Swapping side chains on a minibinder for a deazaflavin-dependent oxidoreductase

The target is a nitroreductase family deazaflavin-dependent oxidoreductase from Actinomycetes.

Target sequence: MKAPRALARFNKRVTNPIQSTYAPHLAPWAVITHVGRKSGQTYRTPVVGFRSGSTFAVVLFYGPESDWVRNVRSAGSATITRRGRDLTWSNLRVVPADTAGLPRAARTLGGAARPVLVGDLS

Starting binder: SVKKIIKIFKIILIILGILYTINKKKLEEAKKDGSKEKEAERLQNRLESIENEIGQIKYLFKMFLEKVASQ

Computed backbone of the complex, before any changes:
């Protein structure tokens, strides 16, 4: 089927320039590199996350049962690409968005019930 | 113009929704065949990437609208 490829190329050409325009000003933009539990293949998942000191918090819009979340929790760590740098994200834990000590932006975006994946950057 | 940019955001979200639907159908077909476990993993992660891109675009759109409202 040829239509999905055309749509994917349009998305790449249109969405990537928009993201490049806002990413330096929005700071929450990151990509998680993780390894599939069944295949061993590497996947990259864009996320909205917020840094506070040495911690990084990602709002889980689609819950903690997402495959990428299972992958990083199974491995115990992941690589975060943020602001042009690769950092190790470890000590991963799922907590409610209103947990004390989280960046306020994570609580605002996550709301009262949405979980957040929190970890340490090194 | 502001109206043009808003229209672009909406078009991107429609395209992402179409891509999600296409890949969701492929995933459901792959799940029917137990021998396609690695393909199902790939499709699941592709769906999750599309879902998170939608979230990122919505967040950008919110920030854009707030910036416009502050002018």
């Amino acid at each position: 089927m040829k239509a999905p490829r055309a749509l994917a190329r349009f998305n790449k050409r249109v969405t990537n320039p928009i993201q490049s325009t806002y990413a330096p000003h929005l700071a929450p933009w990151a990509v998680i590199t993780h390894v599939g539990r069944k295949s061993g293949q590497t996947y990259r998942t864009p996320v909205v996350g917020f840094r506070s000191g040495s911690t990084f918090a990602v709002v889980l819009f689609y819950g903690p049962e997402s495959d990428w979340v299972r992958n990083v929790r199974s491995a115990g760590s992941a690589t975060i690409t943020r602001r042009g740098r690769d950092l190790t994200w470890s000590n991963l834990r799922v907590v409610p968005a209103d947990t004390a000590g989280l960046p306020r932006a994570a609580r605002t975006l996550g709301g009262a019930a949405r979980p957040v994946l929190v970890g340490d950057l090194s | 113009s502001v109206k043009k940019i808003i229209k672009i955001f909406k078009i991107i979200l429609i395209i992402l929704g179409i891509l999600y639907t296409i890949n969701k159908k492929k995933l459901e077909e792959a799940k029917k065949d137990g021998s396609k476990e690695k393909e199902a993993e790939r499709l699941q992660n592709r769906l999750e990437s599309i879902e998170n891109e939608i979230g990122q675009i919505k967040y950008l759109f919110k920030m854009f609208l707030e910036k416009v409202a502050s002018q």

All structures and binding effects here are computed, not measured in a laboratory.

Round 1. Problem: Binder I22, on helix 1, touches target P4, while E41, on helix 2, hydrogen-bonds to the target's R37–S39 loop backbone and its S39 and Y43 side chains. Is I22R+E41Y predicted to bind better, worse or the same? Solution: Far worse, so the starting binder remains the working design. No reliable pose emerges. Tyrosine probably cannot replace the carboxylate's bonds, though I22R may contribute.

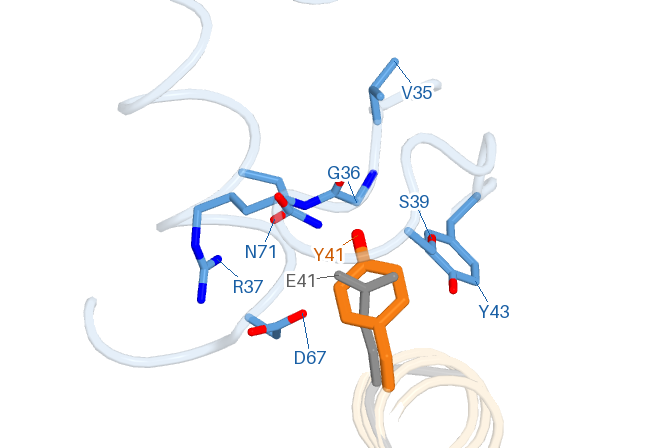
E41Y overlaid on the earlier pose near target R37, S39 and Y43, with the old side chain gray, the new orange and target residues blue. The close-ups each come from a single predicted structure, whose polar contacts are dashed; the text goes by what most predictions agree on, which may be fewer bonds.

Round 2. Problem: On binder helix 2, E41 holds the target loop, E51 meets target Y62, and F64 has no lasting partner. Will E41R+E51D+F64I let the binder engage more strongly? Solution: No, far less strongly in the prediction, with no dependable placement. Arginine plausibly suits a loop lined with hydrogen-bond donors poorly.

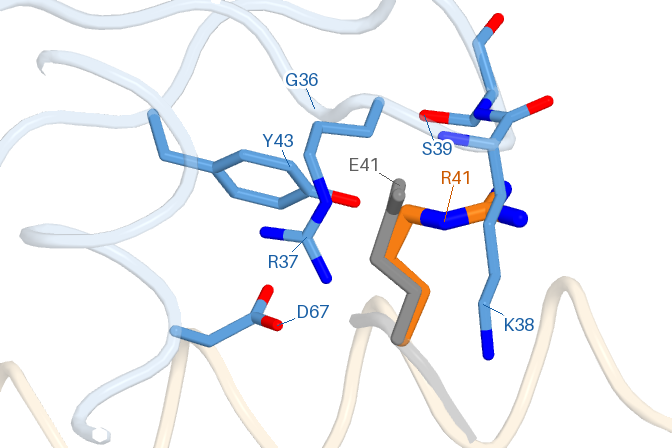
E41R overlaid on the earlier pose near target R37, K38 and S39.

Round 3. Problem: On binder helix 2, E51 rests against target Y62 and E53 grazes target P46. How does binding shift, if at all, with E51Q+E53K? Solution: Predicted binding shifts upward, and both swaps enter the working design. Q51 keeps the packing and backbone hydrogen bond with Y62, while K53 bonds to target N16 and lies against Q19 and P46. Binder N52 and Q56 gain hydrogen bonds too. The new contacts or the reduced negative charge could explain the gain.

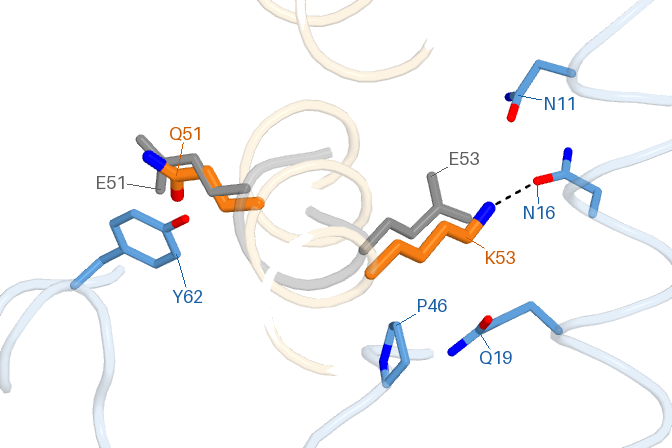
E51Q+E53K with target N16, Q19, P46 and Y62.

Round 4. Problem: Binder I15, on helix 1, touches target L7 and F10. On helix 2, E48 bonds to the target backbone at D67 and W68, and S49 brushes target R44 and P46. Is I15P+E48Q+S49E deleterious? Solution: Yes, severely so in the prediction, and the pose is uncertain. Proline may disrupt helix 1, and neutral glutamine may hold the backbone amides less well.

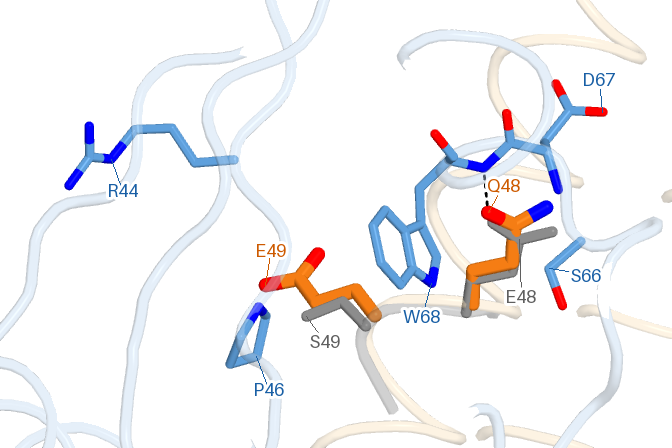
E48Q+S49E with target R44, P46, D67 and W68.

Round 5. Problem: Binder L19, on helix 1, contacts target L7 and N11, while E48 holds the target's D67–W68 backbone. Does L19M+E48D weaken or strengthen binding? Solution: Neither; predicted binding is about steady, and the swaps are dropped. M19 has no lasting partner and other helix 1 contacts fade, but D48 preserves the backbone bonds, suggesting that a shorter carboxylate suffices.

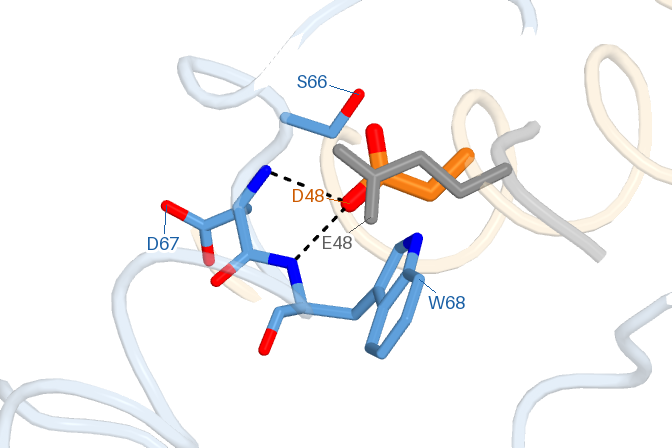
E48D with target S66, D67 and W68.

Round 6. Problem: Binder L16, on helix 1, touches target T15, while N45, on helix 2, rests on target Y43 and bonds to D67. Is L16F+N45Y better, worse or the same? Solution: Its predicted binding is far worse. Y45 reaches target H34, G36 and N71, but the D67 bond goes, the pose moves, and helix 1 loses contacts, including at F16. The added bulk may push the binder out of place.

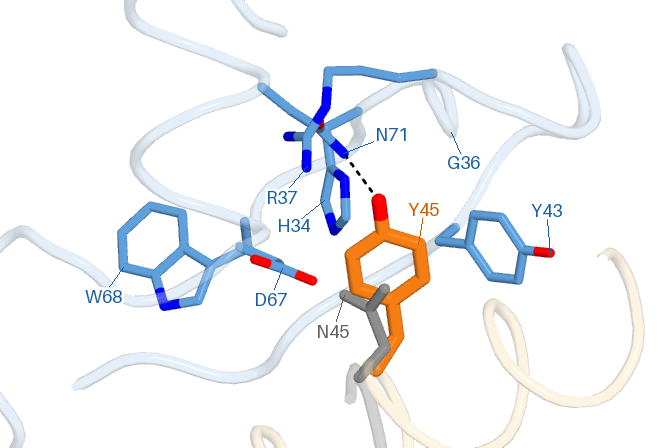
N45Y with target H34, Y43, D67 and N71.

Round 7. Problem: On binder helix 2, K38 touches target S39, N52 bonds to target P46's backbone, and Q56 bonds to target Q19 and V47's backbone. Will K38R+N52H+Q56Y tighten engagement? Solution: No, modelled engagement is far weaker, with no credible pose. Rings may fit badly where amides met the target strand.

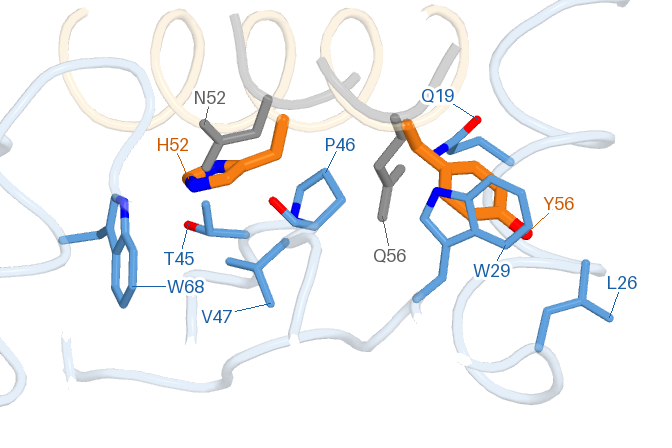
N52H+Q56Y overlaid on the earlier pose near target W29, P46 and V47.

Round 8. Problem: Binder E48 grips the target's D67–W68 backbone, while K62, late in helix 2, has no steady partner. How does binding shift with E48D+K62R? Solution: Predicted binding hardly shifts, so the working design stands. R62 only skims target T108 and L109, and D48 again keeps the backbone bonds, apparently standing in for glutamate.

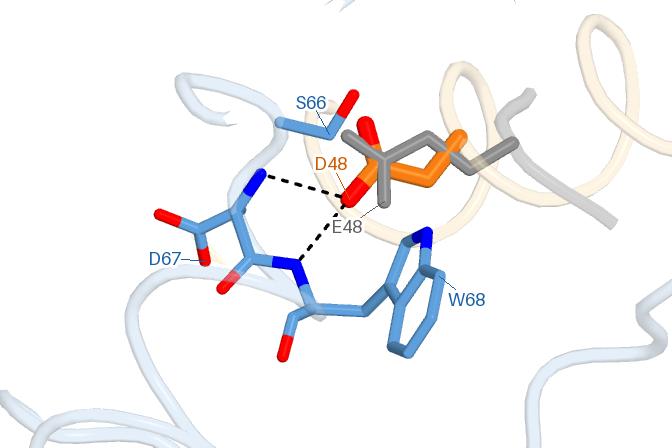
E48D beside target S66, D67 and W68.

Round 9. Problem: Binder E41 holds the target loop, S49 grazes target R44 and P46, and Y59, late in helix 2, lies against target P28, F50 and L109. Is E41R+S49L+Y59L deleterious? Solution: Yes, predicted binding falls sharply, and no pose is trustworthy. E41R is a suspect shared with round 2, but losing the aromatic ring may also matter.

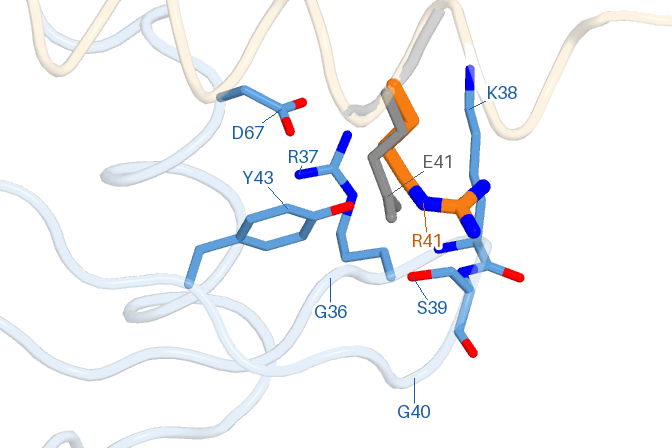
E41R overlaid on the earlier pose near target K38, S39 and Y43.

Round 10. Problem: Binder E41 and N52 bond to the target backbone, and Y59 covers the patch around target F50. Does E41L+N52L+Y59A weaken or strengthen binding? Solution: It greatly weakens predicted binding, leaving the placement unresolved. Leucine side chains cannot hydrogen-bond and alanine covers little, so each swap could hurt.

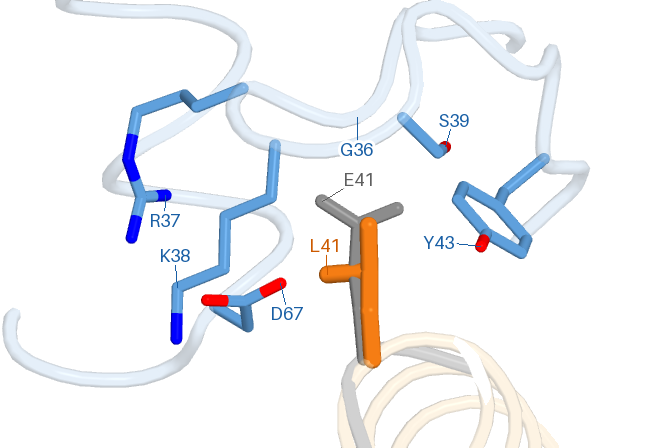
E41L overlaid on the earlier pose near target R37, K38 and S39.

Round 11. Problem: Binder I18, on helix 1, touches target L7, while E48 and Q56 bond to the target backbone at D67–W68 and V47. Is I18V+E48Y+Q56T better, worse or the same? Solution: Far worse by prediction, without a reliable pose. Tyrosine removes the carboxylate, and threonine is probably too short to reach the strand.

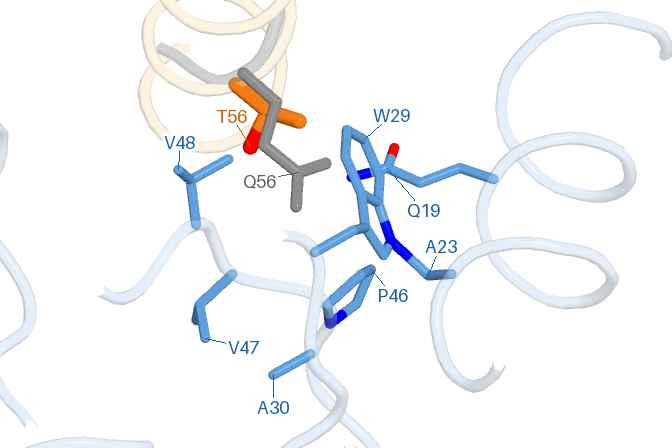
Q56T with target Q19, W29 and V47.

Round 12. Problem: Binder Q51 meets target Y62, and Q56 nestles against target W29 and P46–V48. Will Q51E+Q56L let the binder engage more strongly? Solution: No, it is expected to engage far less strongly, and its placement is unclear. Since the starting binder docks with E51, losing the Q56 amide is the likelier cause.

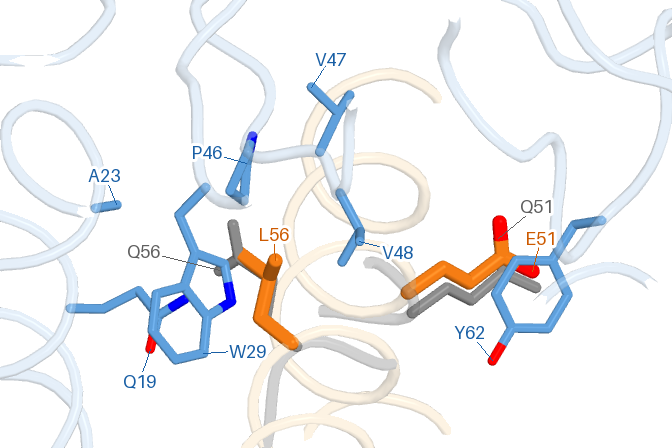
Q51E+Q56L overlaid on the earlier pose near target W29, V47 and Y62.

Round 13. Problem: Binder L16 touches target T15, N45 contacts target Y43 and D67, and S49 skims target R44 and P46. How does binding shift with L16Y+N45Q+S49V? Solution: It shifts upward in the prediction, and all three join the working design. Y16 leans on target L7, Q45 keeps the asparagine's contacts, and V49 settles against target P46, although binder I15, I18 and I22 lose contacts. The new nonpolar packing may be responsible, but no swap is tested alone.

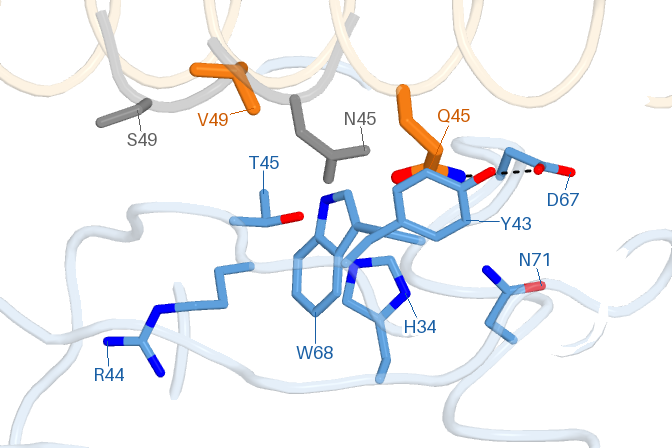
N45Q+S49V with target Y43, R44 and D67.

Round 14. Problem: On binder helix 2, I54 brushes target Y62, and Y59 now contacts target P28, W29, V48, F50 and L109. Is I54S+Y59Q deleterious? Solution: Yes, the predicted loss is large. S54 has no steady partner, Q59 only grazes L109, and binder Q56 loses touch with V48. This hydrophobic patch probably needs a broad ring over it.

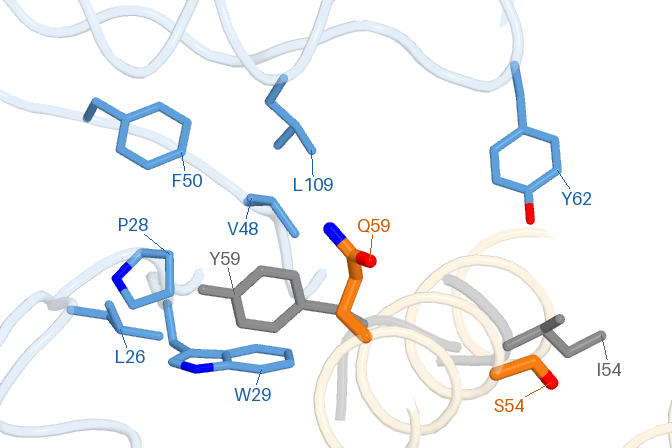
I54S+Y59Q with target P28, F50, Y62 and L109.

Round 15. Problem: Binder Q51 lies against target Y62, and Y59 covers that same patch. Does Q51E+Y59R weaken or strengthen binding? Solution: It weakens computed binding greatly, and no convincing pose appears. Arginine is large, but its charge likely suits the nonpolar surface poorly; Q51E may add to the loss.

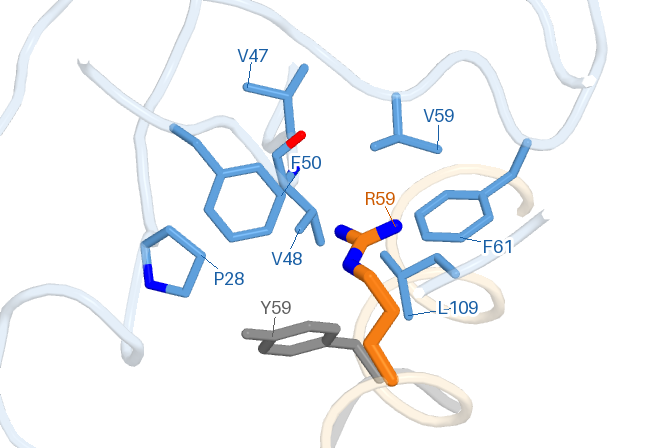
Y59R overlaid on the earlier pose near target P28, F50 and L109.

Round 16. Problem: On binder helix 2, Q45 contacts target Y43 and D67, while G55 scarcely reaches target V48 and F61. Is Q45N+G55Q better, worse or the same? Solution: Predicted binding is better, and both swaps enter the working design. N45 keeps the same partners, while Q55 lies against target F61 and Y62 and hydrogen-bonds to Y62. Binder N52 loses its bond to the target backbone. Glutamine plausibly fills a gap and steadies the helix, though restoring N45 may also help.

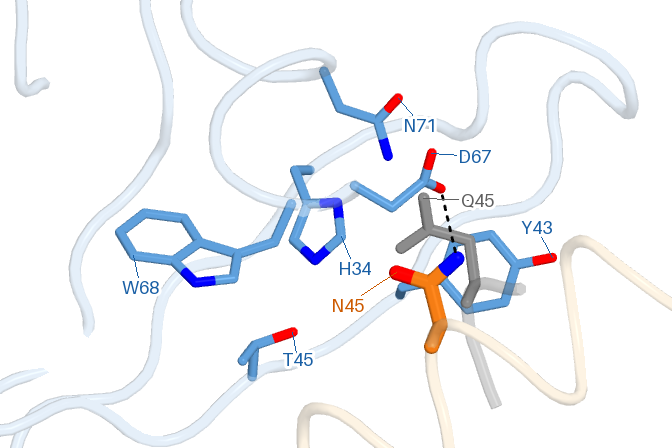
Q45N with target Y43, D67 and W68.

Round 17. Problem: Binder N45 bonds to target D67, and Q56 to target V47's backbone. Will N45K+Q56L tighten engagement? Solution: No, predicted engagement is far weaker, with no dependable pose. As in round 12, leucine cannot supply the bond to the strand, a likely cost, and lysine may also fit poorly.

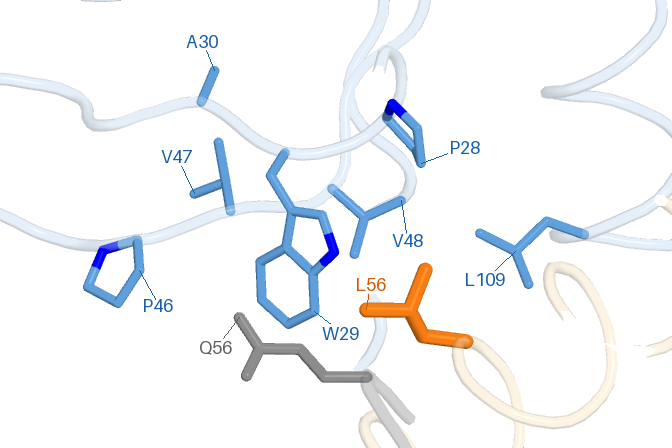
Q56L with target W29, V47 and V48.

Round 18. Problem: On binder helix 1, I12 touches target F10, while Y16 touches target L7 and bonds to N11. How does binding shift with I12L+Y16K? Solution: Predicted binding stays about level, so neither swap is kept. L12 meets target T15, and K16 bonds to target N11 and N16, apparently trading one set of contacts for a comparable one.

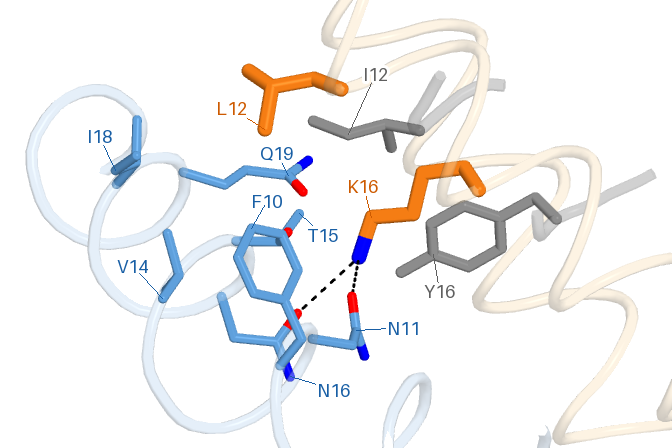
I12L+Y16K with target F10, N11, T15 and N16.

The best design comes from round 16. It carries L16Y+S49V+E51Q+E53K+G55Q and is predicted to bind far better than the starting binder.

Final binder: SVKKIIKIFKIILIIYGILYTINKKKLEEAKKDGSKEKEAERLQNRLEVIQNKIQQIKYLFKMFLEKVASQ

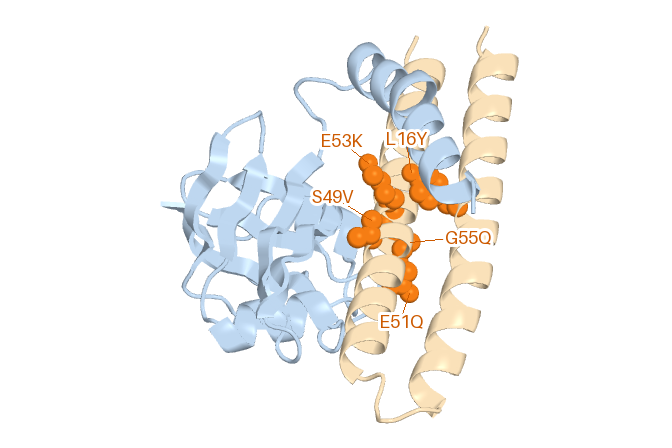
The final complex, with the target pale blue, the binder pale orange and side chains that differ from the start as orange spheres.

The predictions favor an interface carried by binder helix 2, although each position's role is inferred from combined swaps. They favor side chains that hydrogen-bond to the target backbone: glutamate at 41 for the R37–S39 loop, glutamate or aspartate at 48 for D67–W68, and glutamine at 56 for V47. Position 45 suits either amide beside target D67, and 59 suits tyrosine over target P28, F50 and L109.

Predicted gains come with building out nearby light contacts, using valine at 49 and lysine at 53 against target P46, and glutamine at 55, alongside Q51, against target Y62. Helix 1 appears more forgiving, with contacts that can rearrange at little cost. The predictions argue against losing the carboxylates at 41 and 48, replacing Q56 or Y59, putting tyrosine or lysine at 45, and, more tentatively, placing proline within helix 1.